# Side-chain changes in a minibinder against a Hyphomicrobiales cupin

The starting design was a helical, 63-residue minibinder that the model could not place on its target with confidence. That target was a Cupin 2 conserved barrel protein from Hyphomicrobiales, possibly a single domain of it.

Starting design: SAEEQAAEFMAQMLLIQLISPEALEDDSEVREAVERELTPEERERFWPLFEEVRRAYRERQAQ

Target: MTRKILIALTIAAIAGTAFAQQSGIKRTPLQKVEFPEGYVTVSGLAELPSGGSIGRHTHPGIETGYLLEGEAVMSIDGQADKHLKAGDSYSIPAGVVHDAKAHGDKGAKVMAVWVVDKTKPLATPAP

Here is the predicted structure of the unmutated complex.
Amino acid sequence: MTRKILIALTIAAIAGTAFAQQSGIKRTPLQKVEFPEGYVTVSGLAELPSGGSIGRHTHPGIETGYLLEGEAVMSIDGQADKHLKAGDSYSIPAGVVHDAKAHGDKGAKVMAVWVVDKTKPLATPAP
Amino acid sequence: SAEEQAAEFMAQMLLIQLISPEALEDDSEVREAVERELTPEERERFWPLFEEVRRAYRERQAQ
């Protein structure tokens, strides 16, 4: 049986280099600092194409972020949707299911910081 | 598809969590984490990303 090899766009490099896959979402790792004790603080850049969405998920710690470009709708369980524009910031409590979707024609560019339990996966998908 | 997008997300997030010069020099801990944390489909998306980062890292080391 001959399998077609799906050529995914894989753009990955050393820390601080962007990578993207089939969804078109491009991510750039930024900083990783082991603080506070038992946790790690991680930052990264995410670039969502127009209409792109992250997908519902949780983190084992907090997330805070800043929208650098474009517009996004942040859905956080238990809260009204947050409509973000460039210059806006946000935070997400630990363990709370959330999603982000680019809004408008430009997509969205966000810098996020996570302070998470260092013994757990940075993200876990949620229904 | 939603399944493909979820697998990409998981692979990308684990990569961000694990990437470091140490991990790119010796991937034994990365391999253990990938086996522990990812499904087979997610692993298929993970390894090409990791290898691309490793390739770029090695190119920078050679400059």
């Amino acid at each position: 049986m001959t399998r077609k090899i799906l050529i995914a766009l894989t753009i990955a490099a050393i820390a601080g280099t962007a990578f993207a896959q089939q969804s078109g979402i491009k991510r750039t790792p930024l900083q990783k600092v082991e603080f506070p004790e038992g946790y790690v603080t991680v930052s990264g850049l995410a670039e969502l194409p127009s209409g792109g969405s992250i997908g519902r998920h949780t983190h084992p710690g907090i997330e805070t972020g800043y929208l650098l470009e474009g517009e996004a709708v942040m859905s956080i369980d238990g809260q009204a949707d947050k409509h973000l524009k460039a210059g806006d910031s946000y935070s997400i409590p630990a363990g709370v299911v959330h999603d982000a979707k680019a809004h408008g024609d430009k997509g969205a560019k966000v810098m996020a910081v996570w302070v998470v339990d260092k013994t757990k996966p940075l993200a876990t998908p949620a229904p | 598809s939603a399944e493909e997008q979820a697998a990409e997300f998981m692979a990308q997030m684990l990569l961000i969590q694990l990437i470091s010069p140490e991990a790119l020099e010796d991937d034994s801990e990365v391999r253990e984490a990938v086996e522990r944390e990812l499904t087979p489909e997610e692993r298929e998306r993970f390894w090409p990303l990791f290898e691309e980062v490793r390739r770029a890292y090695r190119e920078r080391q050679a400059q």

Every structure and effect described here was computed, and none was measured. Each round changed the best design so far, called the parent. Residues belong to the binder unless marked as the target's.

## Round 1: isoleucine 16 to glutamate, glutamine 17 to aspartate

These first-helix changes made the design less likely to bind, by the model. Neither version had a reliable pose, so contacts could not explain the difference.

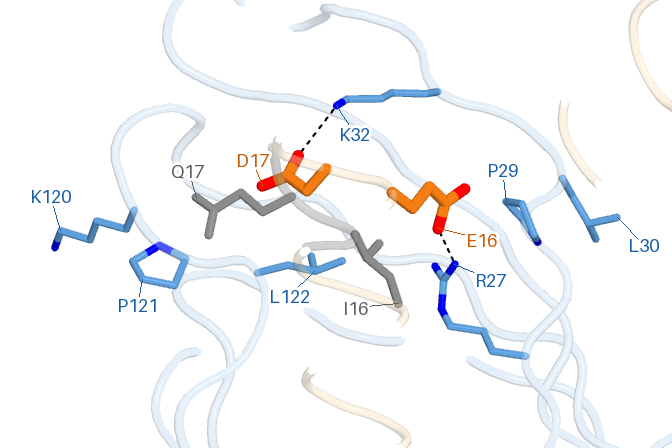
The Glu16 and Asp17 changes near target Pro29, Lys32 and Leu122, with old side chains gray, new ones orange and target residues blue. Throughout, dashed lines are the polar contacts of just the one model drawn; the text follows the consensus of the predictions, so the two can differ.

## Round 2: glutamate 37 to tryptophan

Tryptophan was predicted to stabilize the complex greatly, and this design became the parent. A definite pose emerged, with Trp37 in the third helix lying against target Thr119, Lys120 and Pro121. Its broad ring probably covered this loop as a small, charged glutamate could not.

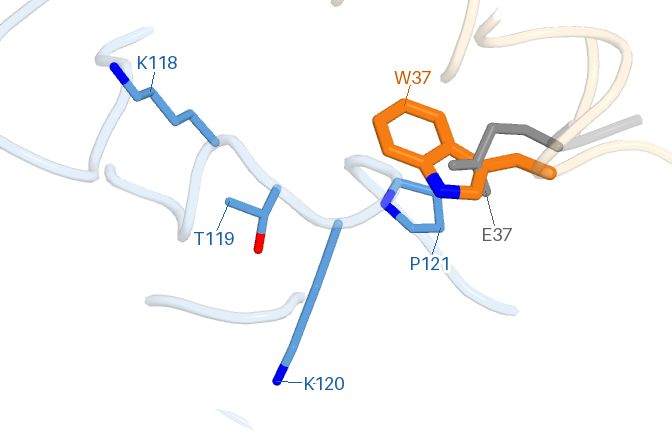
Glutamate 37 to tryptophan, with target Thr119, Lys120 and Pro121.

## Round 3: leucine 15 to glutamine

By the model, this variant was far less likely to bind. Leu15, in the first helix, had rested on target Phe19, and with glutamine the pose became uncertain. A polar amide presumably made a poor partner for that aromatic ring.

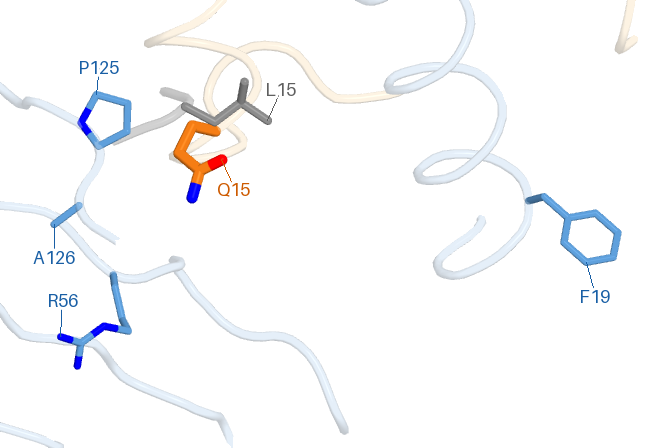
Leucine 15 to glutamine, with target Phe19 and Pro125.

## Round 4: glutamine 17 to arginine

Arginine was predicted to destabilize the complex severely. Gln17 had hydrogen-bonded to the backbone of target Lys120 and Leu122 and packed against target Pro121 and Leu122. No dependable pose survived, suggesting that the longer, charged side chain could not reproduce this fit.

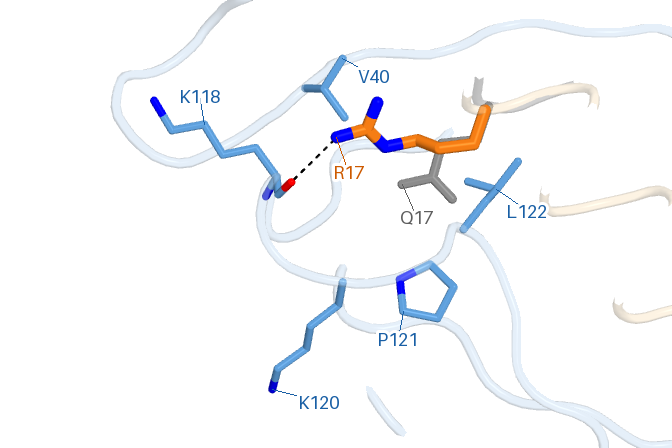
Glutamine 17 to arginine, with target Lys120, Pro121 and Leu122.

## Round 5: glutamate 8 to alanine, isoleucine 16 to methionine

Together these left the design much less likely to bind, by the model, and without a clear placement. Glu8 had hydrogen-bonded to target Gln22 and Ser23, which alanine's side chain cannot do. Ile16 had packed among target Phe19, Pro29 and Leu122. Either change could have been responsible.

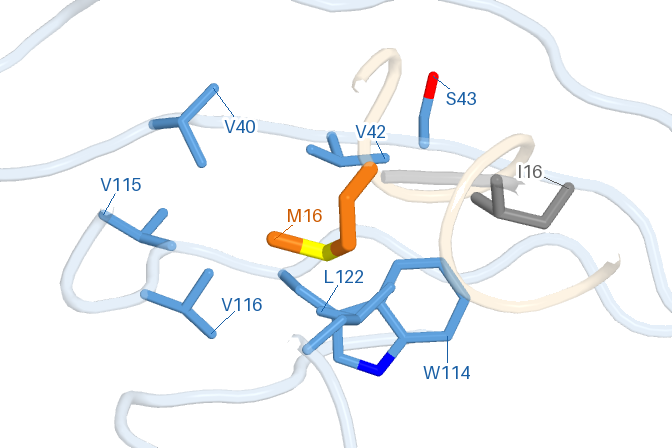
Isoleucine 16 to methionine, overlaid on the parent's pose, with target Val42, Trp114 and Leu122.

## Round 6: proline 21 to serine, glutamate 22 to glycine

Strong destabilization of the complex was predicted, and the pose was lost. Pro21 and Glu22 had only grazed target Ile11 and Ile7, respectively, so contacts explained little. Serine and glycine may have loosened the start of the second helix.

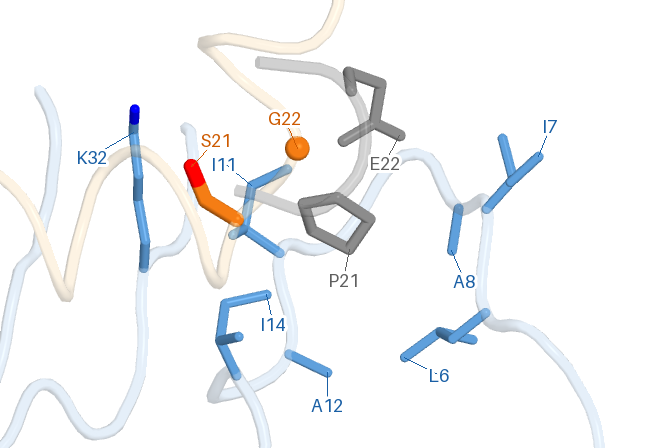
The Ser21 and Gly22 changes, overlaid on the parent's pose, with target Ile7 and Ile11.

## Round 7: isoleucine 19 to leucine, arginine 60 to histidine

This pair was predicted to stabilize the complex and was carried forward. Loop residue Ile19 had brushed target Ile11, Ile14 and Lys32, whereas Leu19 packed on target Ile11 and hydrogen-bonded through its backbone to target Lys32. In the fourth helix, Arg60 had skimmed target Ile14, whereas His60 settled against target Thr10. Closer packing on this target helix may have helped, but the pose also shifted, and neither change was tested alone.

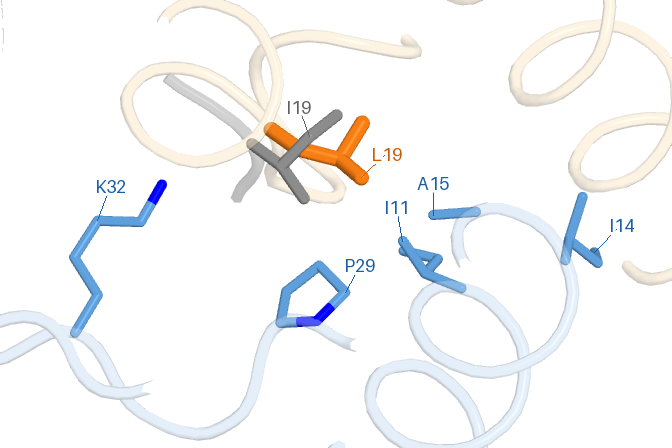
Isoleucine 19 to leucine, with target Ile11, Ile14 and Lys32.

## Round 8: alanine 56 to glutamate

Glutamate made binding less likely, by the model. This fourth-helix position exchanged packing on target Ile14 for a hydrogen bond to target Thr17, while Gln12 lost its bonds to target Gln22 and Ser23. The new bond apparently did not compensate in this parent.

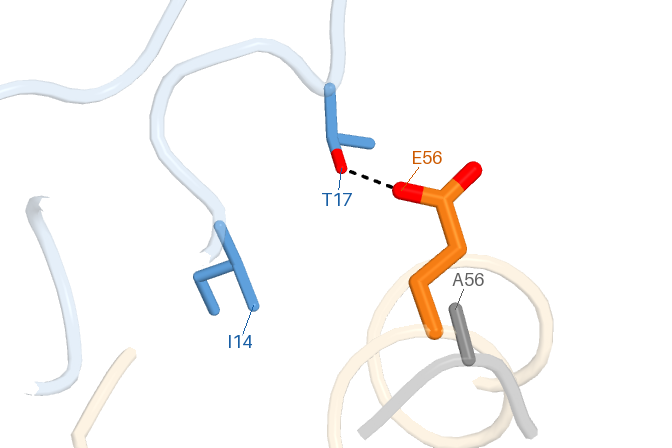
Alanine 56 to glutamate, with target Ile14 and Thr17.

## Round 9: leucine 15 to tyrosine, glutamine 17 to glutamate

The combination was predicted to destabilize the complex sharply, leaving no trustworthy pose. Tyrosine added bulk and a hydroxyl where leucine had met target Phe19. Glutamate, unlike glutamine, cannot donate side-chain hydrogen bonds to backbone carbonyls. Their effects could not be separated.

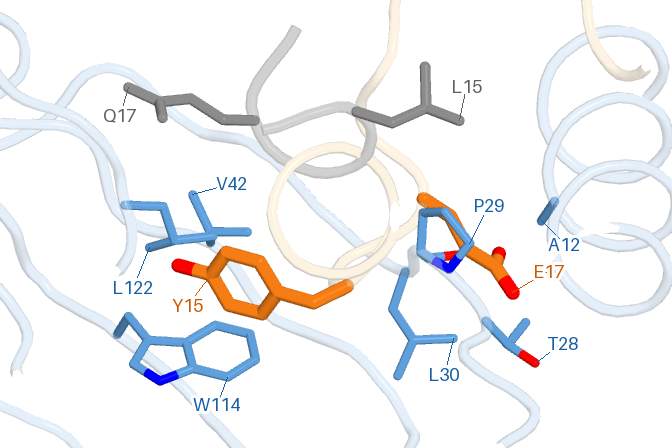
The Tyr15 and Glu17 changes, overlaid on the parent's pose, with target Pro29, Trp114 and Leu122.

## Round 10: phenylalanine 9 to alanine, glutamate 52 to glutamine

The model judged this variant less likely to bind. Phe9 had packed against target Arg27, Ile54, His57 and Ala123, while alanine scarcely reached the first two. Gln52 kept glutamate's contact with target Ala18 and added a hydrogen bond to target Gln21. The missing ring was the likelier cause, though it was not isolated.

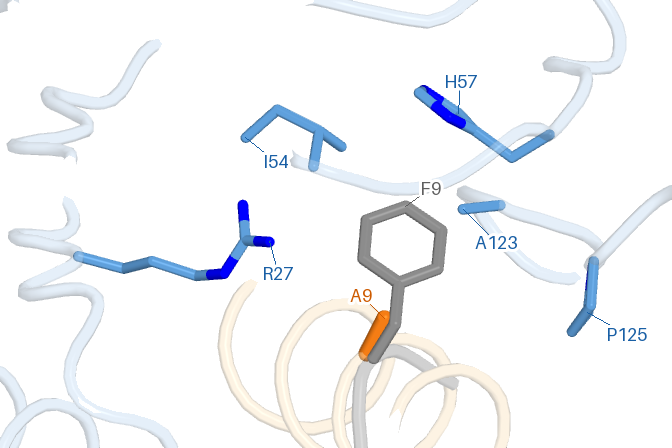
Phenylalanine 9 to alanine, with target Arg27, Ile54, His57 and Ala123.

## Round 11: glutamine 5 to glutamate, alanine 33 to lysine

Predicted to stabilize the complex, these changes formed the new parent. Gln5 had bonded to the backbone of target Ser53. In a shifted pose, Glu5 hydrogen-bonded to target Gln21 and Ser23 and the backbone of target Gln22 and Ser23, donors well suited to a carboxylate. Lys33 lightly touched target Lys118, where alanine had made no lasting contact. Neither change could be credited alone.

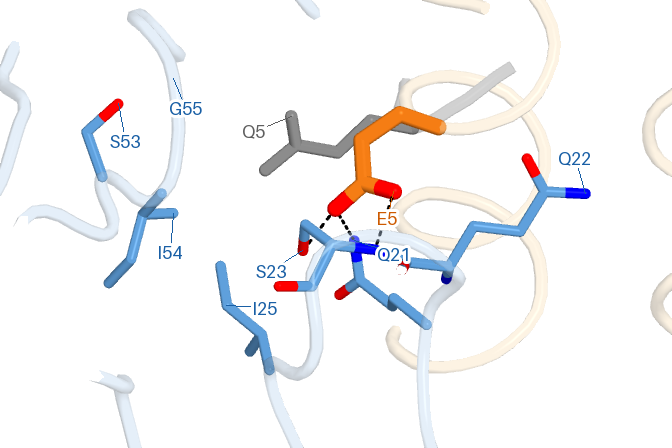
Glutamine 5 to glutamate, with target Gln21, Gln22, Ser23 and Ser53.

## Round 12: glutamine 17 to glutamate, serine 20 to leucine

Binding became far less likely, by the model. Glu17 still bonded to target Leu122 but lost glutamine's bond to the target Lys120 backbone and its packing on target Pro121. Leu20 packed on target Lys32, which serine had only grazed, and Glu5 lost hydrogen bonds. The result again suggested a need for glutamine's neutral amide, although Leu20 may have contributed.

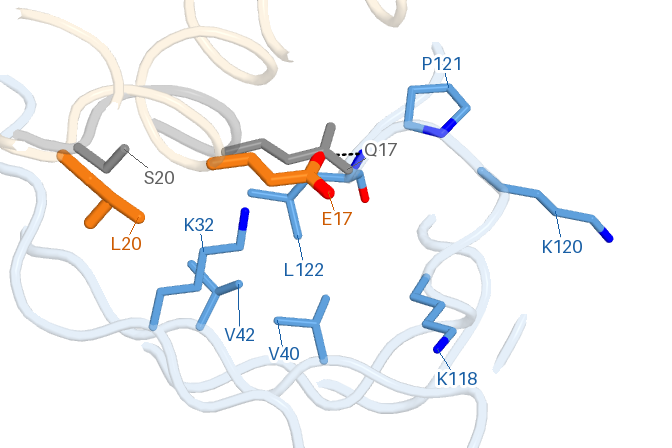
The Glu17 and Leu20 changes, with target Lys32, Lys120, Pro121 and Leu122.

## Round 13: glutamine 12 to phenylalanine, methionine 13 to glutamine

These changes were predicted to destabilize the complex greatly. Phe12 packed along target Arg27, Thr28 and Pro29 but gave up glutamine's bond to the target Phe19 backbone. Gln13 lost methionine's contact with target Arg27 and put a polar group against target Trp114, Leu122 and Ala123. Both plausibly mismatched their surroundings.

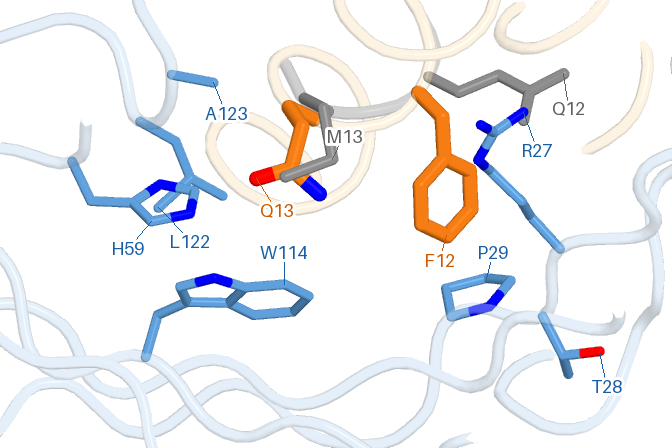
The Phe12 and Gln13 changes, with target Arg27, Pro29, Trp114 and Leu122.

## Round 14: glutamate 5 to arginine, methionine 13 to phenylalanine

By the model, the resulting design was much less likely to bind. Arg5 lost glutamate's hold on target Gln21, Gln22 and Ser23. Phe13 kept methionine's partners and also reached target His59, but the pose moved and Phe9 left target Arg27. Charge reversal, the rigid ring or both may have been at fault.

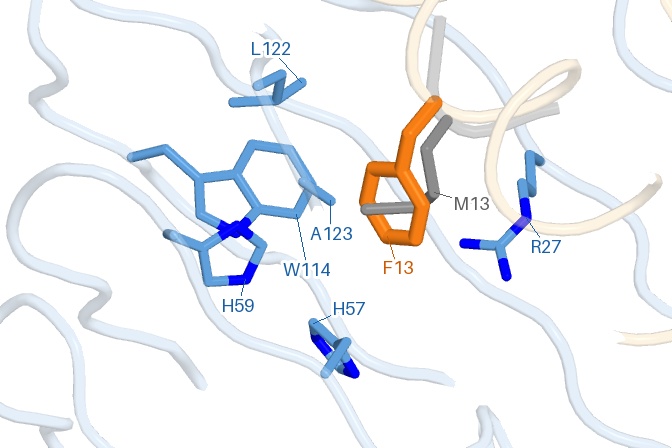
Methionine 13 to phenylalanine, with target Arg27, His59, Trp114 and Leu122.

## Round 15: arginine 36 to lysine

Predicted stability was essentially unchanged, and the parent was retained. Neither residue at this third-helix position steadily touched the target, and the charge was conserved.

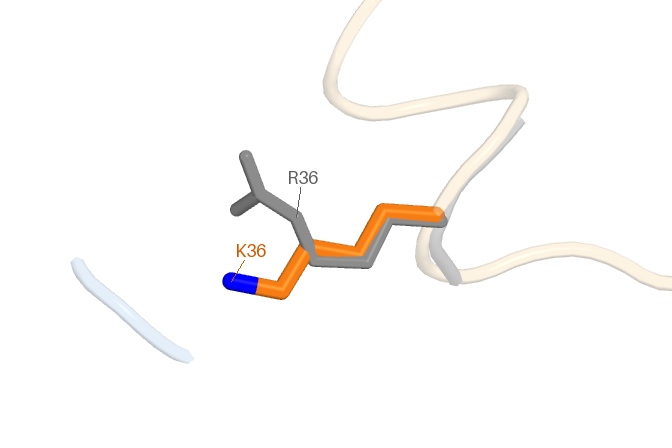
Arginine 36 to lysine, with no target residue close enough to draw.

## Round 16: alanine 56 to glutamate

On this parent, glutamate left the design about as likely to bind, by the model, and was not adopted. Glu56 again bonded to target Thr17 but now kept the packing on target Ile14, which may explain the difference from round 8.

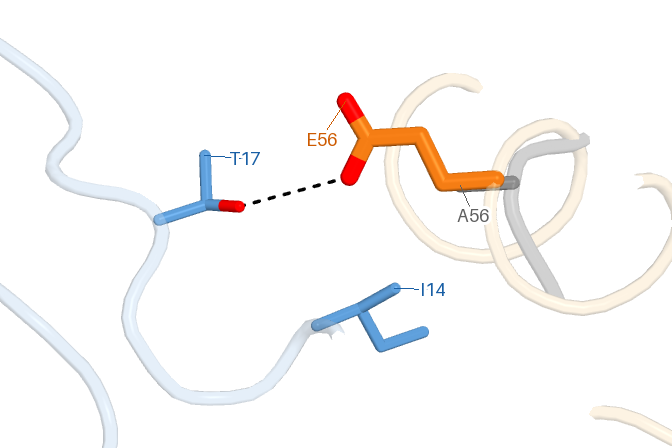
Alanine 56 to glutamate, with target Ile14 and Thr17.

## Round 17: glutamine 12 to glutamate, alanine 56 to glutamate

The pair was predicted to destabilize the complex. Glu12 formed a salt bridge with target Arg27, but its hydrogen bond moved from the backbone of target Phe19 to that of target Gln21. Glu56 left target Ile14 and only brushed target Thr17. Since Glu56 alone had been neutral, Glu12 or the combination was probably responsible.

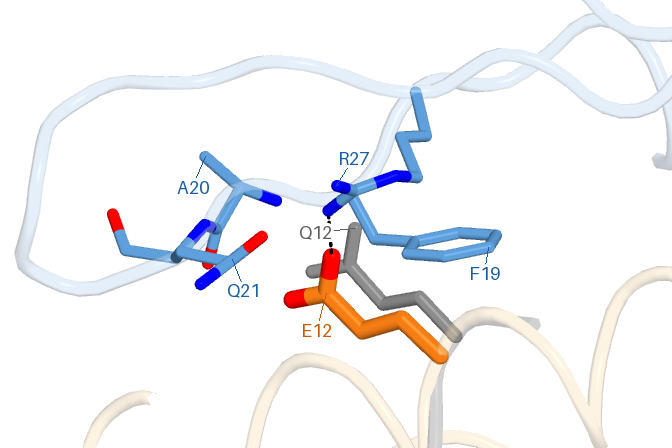
Glutamine 12 to glutamate, with target Phe19, Gln21 and Arg27.

## Round 18: glutamine 12 to lysine, methionine 13 to leucine

The model found this variant far less likely to bind and could not position it reliably. Lysine may have been repelled by target Arg27, and branched leucine may have fitted methionine's site beside target Trp114 poorly.

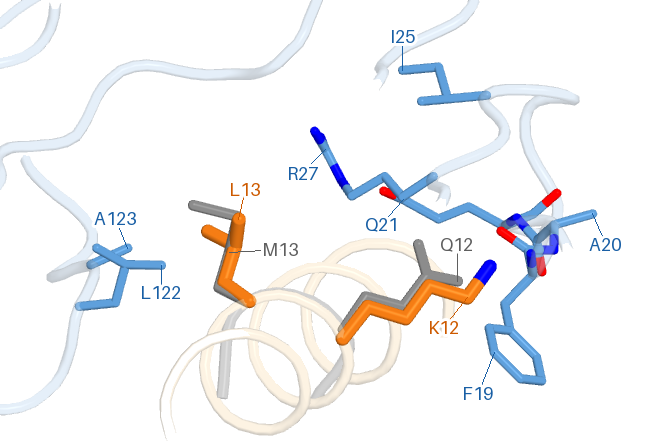
The Lys12 and Leu13 changes, overlaid on the parent's pose, with target Phe19, Arg27 and Leu122.

## Round 19: proline 48 to alanine

No appreciable change in stability was predicted, so the parent stood. Neither residue at this fourth-helix position held contact with the target. Glu5 lost hydrogen bonds while Gln12 gained others, suggesting that these polar contacts could be traded.

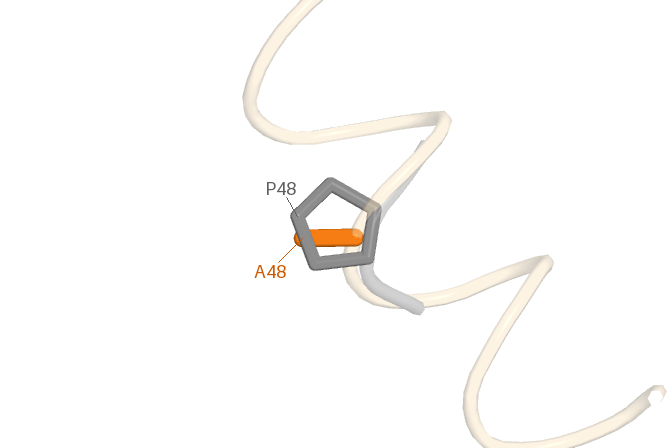
Proline 48 to alanine, with no target residue close enough to draw.

## The final design

The round 11 design was best overall, carrying Glu5, Leu19, Lys33, Trp37 and His60. By the model, it was far more likely to bind than the start and had a confident interface.

Final design: SAEEEAAEFMAQMLLIQLLSPEALEDDSEVREKVERWLTPEERERFWPLFEEVRRAYREHQAQ

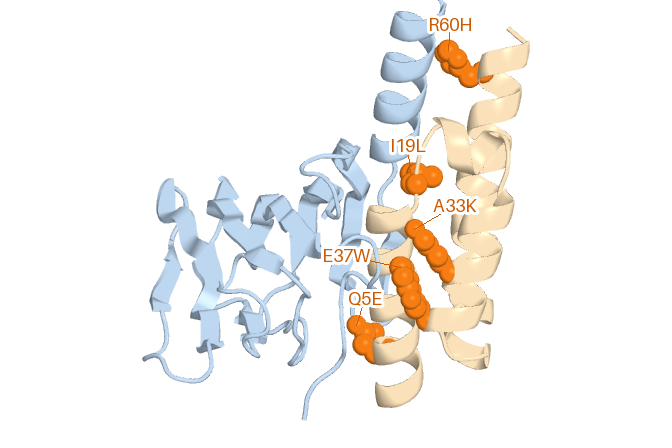
The final complex, with the target pale blue, the binder pale orange and side chains differing from the start as orange spheres.

## What the predictions favor

The predictions favored a first helix with a nonpolar core: Phe9 against target Arg27, Ile54 and His57, Met13 and Ile16 against target Trp114 and Leu122, and Leu15 against target Phe19 and Pro29. Around it, they favored acidic Glu5 and Glu8 near target Gln21 and Gln22, and neutral amides at Gln12 and Gln17 to bond with target backbone.

Beyond that helix, they favored a large aromatic at position 37, covering target Thr119 to Pro121. Pro21, Val53, Ala56, Tyr57 and His60 packed along the target helix bearing Ile7, Thr10, Ile11 and Ile14. Positions 36 and 48 tolerated the substitutions tried.

The clearest things to avoid were glutamine at 15 and arginine at 17, each tested alone. Paired changes also argued against acid at 17, replacing Gln12 or Met13, shrinking Phe9 and loosening the turn at Pro21 and Glu22. An added hydrogen bond or salt bridge did not by itself make predicted binding more likely.